Side-chain swaps in a minibinder against holo-[acyl-carrier-protein] synthase

An arginine on one of the target's helices offers a binder two kinds of surface: a charged tip for acidic partners and a hydrocarbon stem for nonpolar ones. It lies in a largely basic and aromatic site on holo-[acyl-carrier-protein] synthase from an Acholeplasmataceae bacterium. All structures and binding outcomes described here are computed, and none comes from an experiment.

Target sequence: MKNIGIDIVENVRFDSFIDNPRKYSRILSDKEKDLFARITNKSRKREFLAGRFAAKEAVIKALAHSGYSFKYTRISVLNAPDGSPYVELEDCPAVKILLSLSHGKENTVAVAVLVDKDE

Starting binder sequence: VRRYGLEAYLRNPSDARLDRAIERVDRQIAATSDPAERRELEEELNALIRVQYLFAGNPGLRRAVARMPEADRRELARAAREGRFDPADLN

Structure prediction before any mutation:
């Protein structure tokens, strides 16, 4: 699907990222770094990083044929008041991405949908 | 823009070389004023970070990639840039 991206990641691969700011700062936007800094539990840190990486991979795939490109730190995955995830693309409010995440014990899956590339 | 960083890294992968490649591309992004060049550099940066994820916790994979035939290593680089990681392809 040209407007849909899916990605699956192995949660444990992020164990080497959790205590390495050089590594995780390459994935996280500034807003997400602020959120990550508030997490103290190692398991939740792993889940956060796995979720953000899978989500950004899915977003990049959903945008693959749109003419848009974003390095990871220009993509923010945030939560609405109801807890649902949403995507902000730096300086690009006209592009709308729907996002869904699912966390399992070993893996995290993300699906991203580009709603309308003609806006 | 030429895509040097990823192929050169894959021929001789190490954590230090990957970090330097990422930092170099990030500096190139900051220095360029050409939108098309920035787009290509950002794609290269993402591909390098994607490879960092792939190699995380798997030192044997680094050695295997370094010993691959060049054609297979080029295909891996292409897949990394395109974000084409089907779980079946990794098995």
């Amino acid at each position: 699907m040209k407007n849909i991206g899916i990605d699956i990641v192995e949660n444990v691969r992020f164990d080497s990222f959790i205590d390495n700011p050089r590594k995780y700062s390459r994935i996280l936007s500034d807003k997400e770094k602020d959120l990550f800094a508030r997490i103290t539990n190692k398991s939740r840190k792993r889940e956060f990083l796995a979720g953000r990486f899978a989500a950004k991979e899915a977003v990049i795939k959903a945008l693959a044929h749109s003419g848009y490109s974003f390095k990871y730190t220009r993509i923010s995955v945030l939560n609405a008041p109801d807890g649902s995830p949403y995507v902000e693309l730096e300086d690009c409010p006209a592009v709308k991405i729907l996002l869904s995440l699912s966390h399992g014990k070993e893996n995290t899956v993300a699906v991203a949908v580009l709603v309308d590339k003609d806006e | 823009v030429r895509r040097y960083g990823l192929e050169a890294y894959l021929r001789n992968p190490s954590d230090a070389r990957l970090d330097r490649a990422i930092e170099r591309v990030d500096r190139q992004i900051a220095a360029t004023s050409d939108p098309a060049e920035r787009r290509e550099l950002e794609e290269e940066l993402n591909a390098l970070i994607r490879v960092q994820y792939l190699f995380a916790g798997n030192p044997g994979l680094r050695r295997a990639v370094a010993r691959m035939p060049e054609a297979d290593r080029r295909e891996l680089a292409r897949a990394a840039r395109e974000g084409r990681f089907d779980p079946a392809d990794l098995n």

That arginine is the target's R26. In the 91-residue starting binder, helix 2 meets it with D19, I22 and E23. Helix 3 supplies most of the remaining interface, running from the target's S69 to Y72 loop, past E57, to a pocket lined by V9, R13, F14 and F53. Every swap is made in the binder and judged against the best design so far, initially the starting sequence.

1. D26E/R39T leaves predicted affinity about the same. On helix 2, the longer glutamate trades the aspartate's salt bridge with target K71 for one with target R26. On helix 3, R39 rests against target S69, whereas threonine only grazes it. One ion pair replaces another, which may explain the even result, and neither swap is kept.

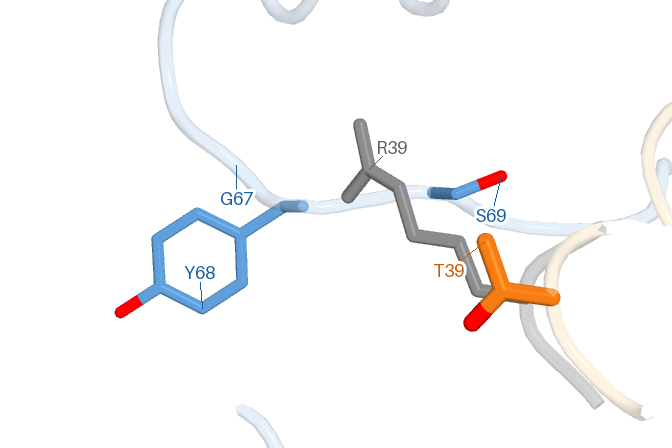
R39T beside target G67, Y68 and S69, with the old side chain gray, the new one orange and target residues blue. Here and below, any dashes link polar atoms that lie close in one sampled model; the text goes by what most predictions agree on, which may be fewer bonds.

2. With E42L, on helix 3, no real change in binding is expected. The glutamate lies against target K71 and R74 and forms a salt bridge with the latter; leucine gives up R74 and touches S69 and K71. Binder I29 gains contact with K71, but R39 leaves S69, and N46 loses both K71 and its hydrogen bond to the target's Y72 backbone. Gains and losses appear to cancel, so the starting design stands.

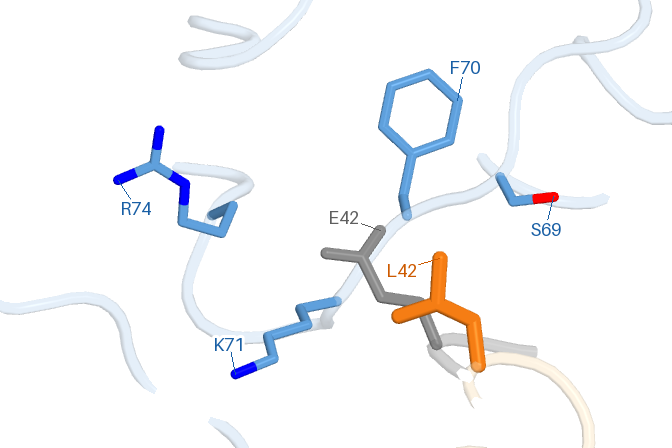
E42L with target S69, F70, K71 and R74.

3. R50F is expected to hurt binding severely. This helix 3 arginine forms a salt bridge with target E57, an acidic spot in a mostly basic site. With phenylalanine the binder cannot be placed reliably, so its new contacts are unknown. A plausible reading is that a rigid, uncharged ring leaves the carboxylate without a partner. R50 stays.

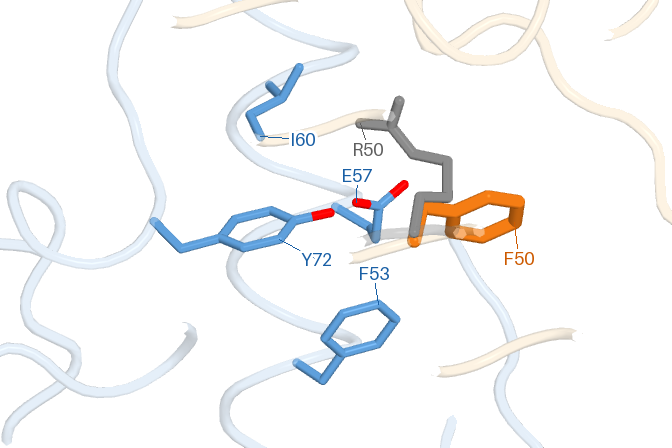
R50F with target F53, E57, I60 and Y72.

4. Predicted affinity is far lower for E23Q/Y53D, and the binding geometry becomes uncertain. Glutamine removes the charge with which E23, on helix 2, pairs with target R26. Y53, on helix 3, sits among target V9, R13, F14 and F53 and hydrogen-bonds to the E10 backbone. A short, charged aspartate could hardly fill that largely nonpolar pocket, making it the likelier culprit, although the swaps are not tested separately. Both are dropped.

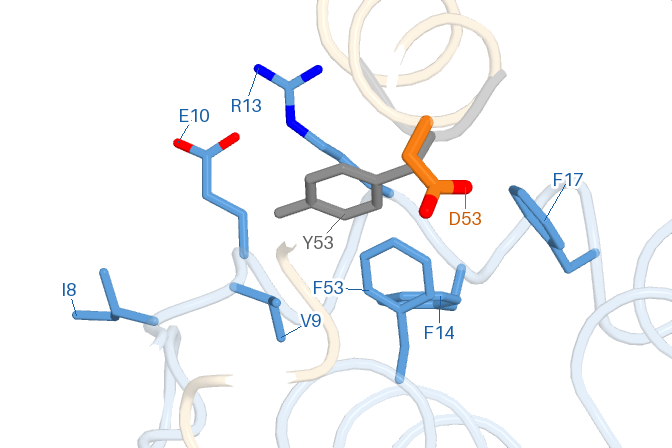
Y53D, laid onto the earlier design's pose, with target I8, V9, E10, R13, F14, F17 and F53.

5. D19W lowers predicted affinity. The helix 2 aspartate forms salt bridges with target R22 and R26, while the tryptophan variant yields no trustworthy model of the complex. An indole can stack against arginine, but here it apparently cannot replace a compact negative charge. The aspartate is retained.

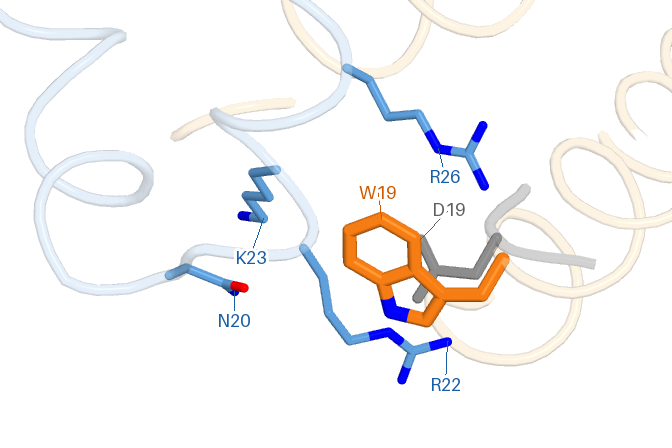
D19W with target N20, R22, K23 and R26.

6. E42I/R62K is expected to help. Isoleucine gives up the glutamate's salt bridge to target R74 and lies along S69, F70 and K71, adding the F70 contact that leucine lacks in design 2. Binder Q52 gains a hydrogen bond to target R26, while N46 again loses K71 and the Y72 backbone bond. Position 62, on helix 4, has no lasting target contact with either side chain. A better nonpolar fit against the loop is a reasonable explanation, but neither swap can be credited alone. The pair is carried forward in the new best design so far.

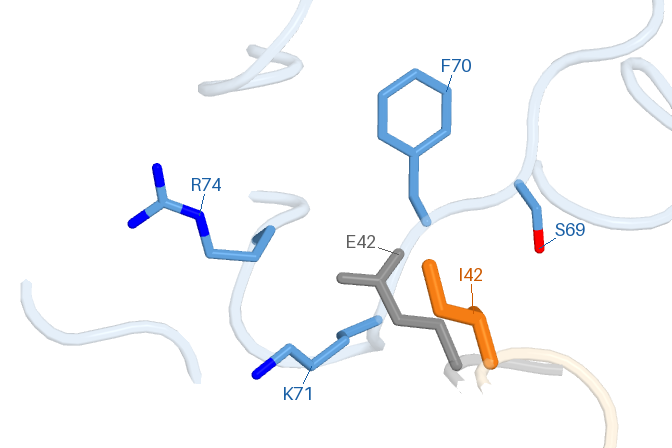
E42I with target S69, F70, K71 and R74.

7. For D19E/Q52L, predicted affinity is lower. Glutamate at 19 keeps the salt bridge to target R26 but loses hold of R22. On helix 3, leucine preserves the contacts of Q52 with target F17 and K23 but cannot make its hydrogen bond to R26. Each swap gives up a link to an arginine, so either or both could be responsible, and neither is adopted.

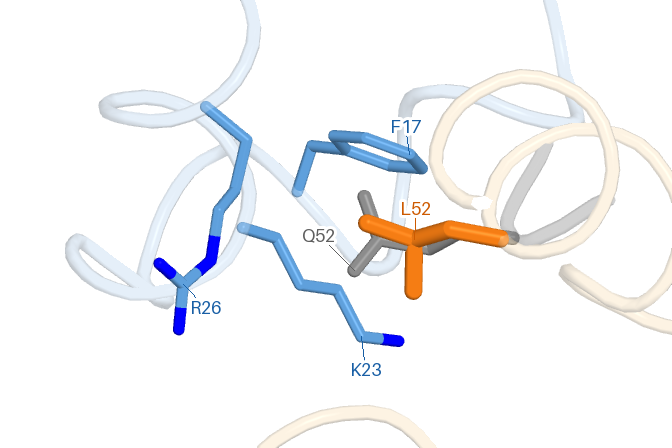
Q52L with target F17, K23 and R26.

8. L54V, at the end of helix 3, makes little difference to predicted affinity. Leucine and valine both hydrogen-bond to target R13 through the binder's backbone, an interaction that needs no particular side chain. Leucine remains.

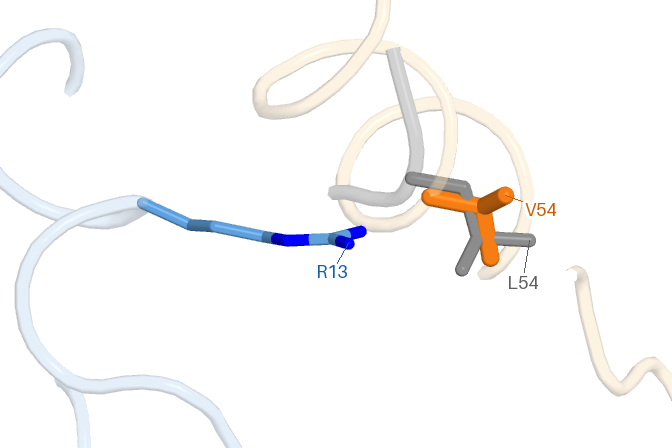
L54V with target R13.

9. Predicted affinity is higher with Q52M. Methionine forgoes the glutamine's hydrogen bond to target R26, yet lies against that residue, keeps F17 and K23, and extends to I27. Its flexible, unbranched side chain probably suits a surface built from an aromatic ring and the stems of basic residues, reaching where the leucine of design 7 does not. M52 joins the best design so far.

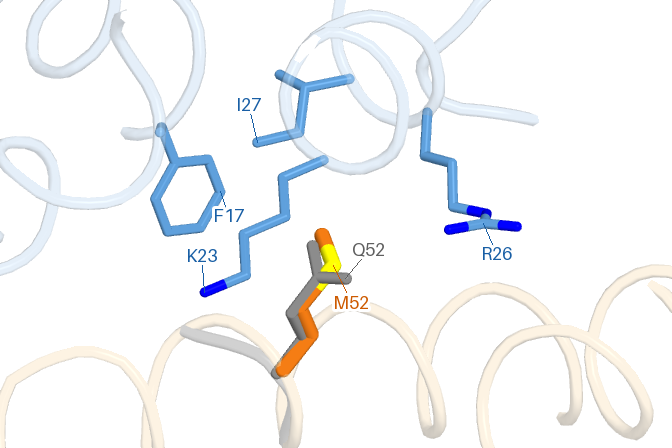
Q52M with target F17, K23, R26 and I27.

10. A64R, on helix 4, is expected to help binding. Neither alanine nor arginine makes a persistent contact with the target, so the interface does not explain the gain. The swap is carried forward alongside E42I/R62K/Q52M.

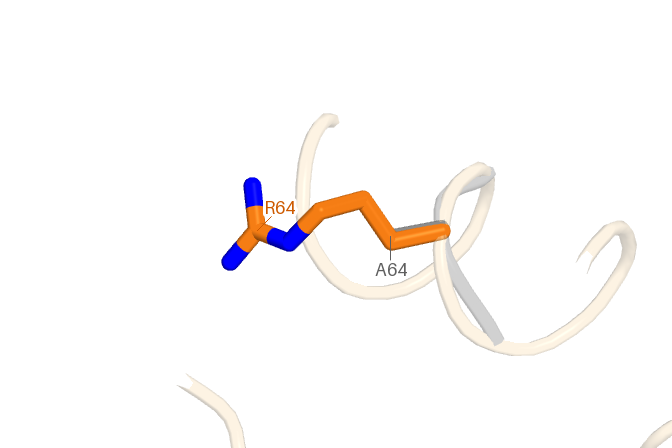
A64R, with no target residue near enough to be drawn.

11. N46Q leaves predicted affinity essentially level. The helix 3 asparagine hydrogen-bonds to the backbone of target F70 and touches Y72; glutamine does both and also reaches I60. Meanwhile binder I42 loses contact with K71 and R50 loses a hydrogen bond to Y72, perhaps offsetting the added reach. The swap is set aside.

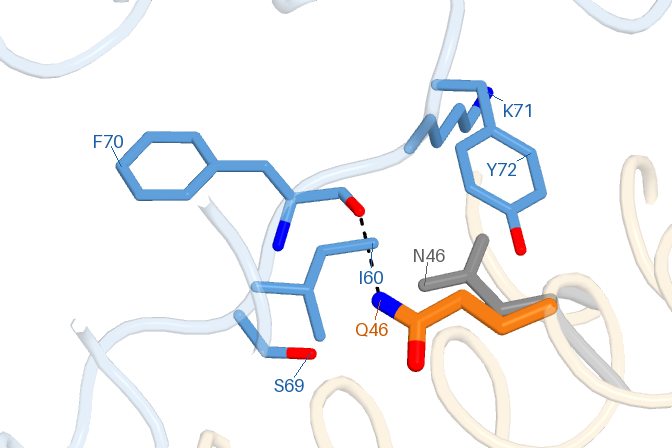
N46Q with target I60, S69, F70, K71 and Y72.

12. R74A is expected neither to help nor to hurt. This is the binder's own R74, on helix 5, and it makes no sustained contact with the target before or after shortening. The neutral result fits that location, and the arginine stays.

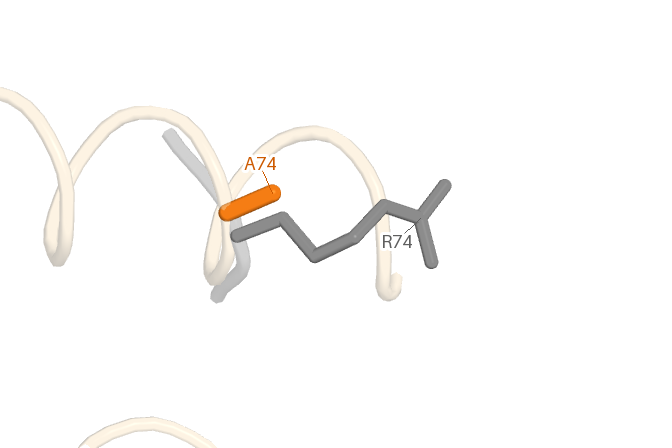
Binder swap R74A, with no target residue close enough to be shown.

13. Predicted affinity holds steady with R39S. Serine hydrogen-bonds to target S69, where the arginine simply leans against it, and binder R50 loses its hydrogen bond to Y72. An exposed hydrogen bond competes with water and may be worth little. The swap is not kept.

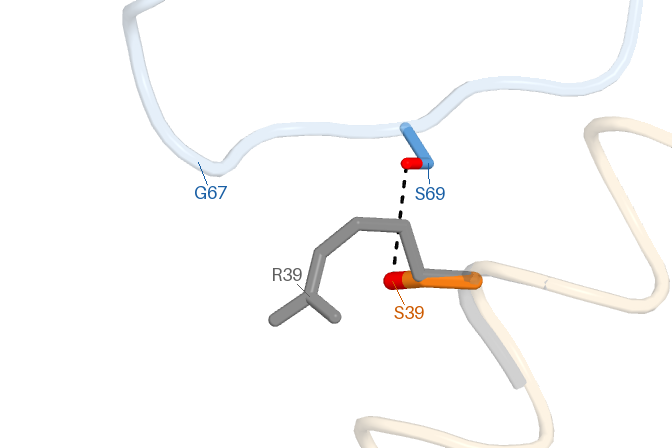
R39S with target G67 and S69.

14. R39H also has no appreciable effect on predicted affinity. The imidazole rests against target S69 much as the arginine does. Together with the threonine and serine variants, this suggests a tolerant position at the rim of the interface. R39 remains.

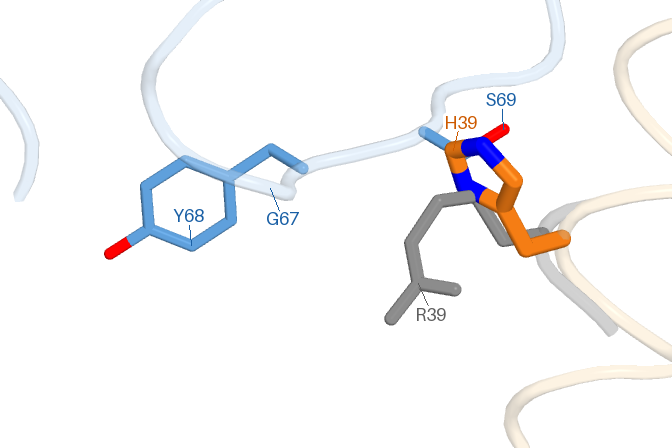
R39H with target G67, Y68 and S69.

15. With N46Q/A80L, binding is expected to stay much the same. Glutamine again adds target I60 to the F70 backbone bond and Y72 contact, while position 80, on helix 5, stays clear of the target as alanine or leucine. Binder E23 regains a salt bridge to target R26, but M52 loses contact with that arginine and R50 loses its Y72 bond. The result echoes design 11, and neither swap is retained.

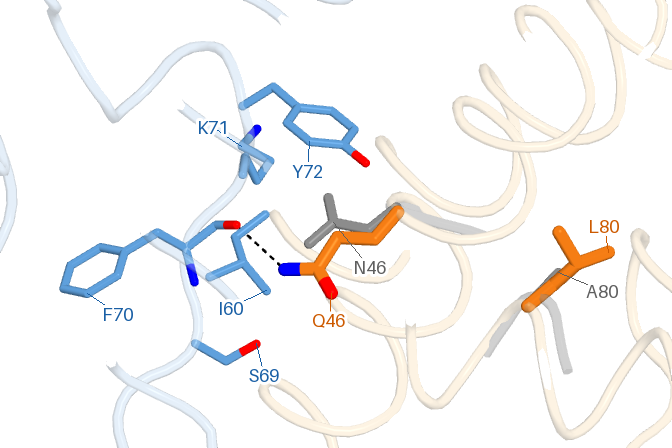
N46Q/A80L with target I60, S69, F70, K71 and Y72.

16. L54W scarcely moves predicted affinity. The backbone hydrogen bond to target R13 persists, the large ring finds no new partner, and binder R50 sits less closely against target E57. As with valine, the main chain seems to do the work here, so leucine is left in place.

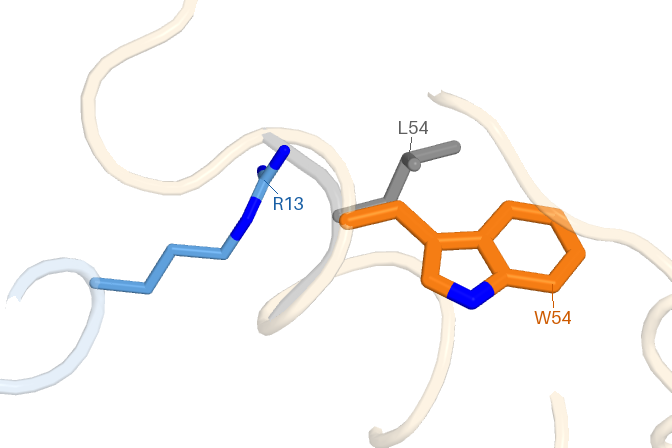
L54W with target R13.

17. For N46S, predicted affinity is about unchanged. Serine still touches target Y72 but loses the hydrogen bond to the F70 backbone. At target R26, binder E23 gains a salt bridge as M52 loses contact. The F70 bond therefore seems dispensable, or its loss is compensated, and asparagine is kept.

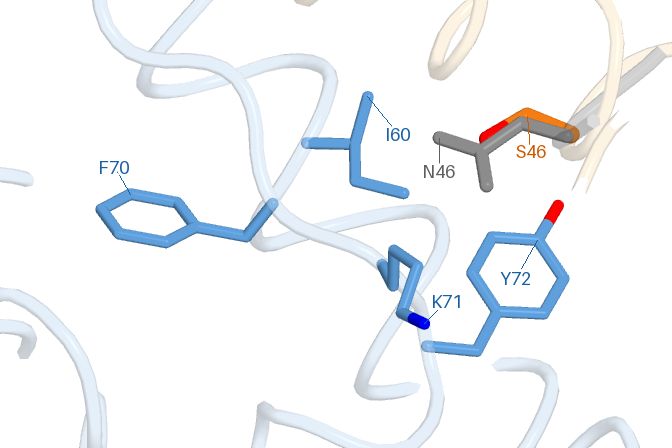
N46S with target I60, F70, K71 and Y72.

The best design overall is design 10, which carries E42I/Q52M/R62K/A64R. Its predicted affinity is far higher than that of the starting binder, and its interface is modelled with confidence.

Final binder sequence: VRRYGLEAYLRNPSDARLDRAIERVDRQIAATSDPAERRELIEELNALIRVMYLFAGNPGLKRRVARMPEADRRELARAAREGRFDPADLN

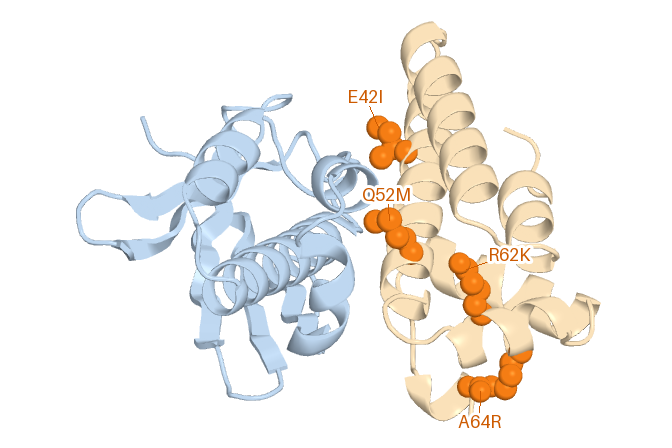
The final complex, with the target pale blue, the binder pale orange and side chains that differ from the start as orange spheres.

The predictions favor a binder that matches the site's charges and covers the nonpolar surfaces between them. Binder position 50 suits an arginine facing target E57, and position 19 an aspartate spanning target R22 and R26. Tyrosine at 53 fills the pocket of V9, R13, F14 and F53 while bonding to the E10 backbone. Methionine is favored at 52, against F17, K23 and R26, and isoleucine at 42, along the S69 to K71 stretch, though the latter's benefit is seen only together with R62K. Binder I22, I29, L45, I49 and A56 add nonpolar contacts that are never varied, and D26 pairs with target K71. Arginine at 64 is favored for reasons the contacts do not reveal.

Positions 39, 46 and 54 accept every side chain tried without a predicted gain, as do 74 and 80 away from the interface. The changes to avoid, according to the predictions, are aromatic rings in place of the charges at 19 and 50 and, on the weaker evidence of paired swaps, a small acid at 53 or glutamate at 19 combined with leucine at 52.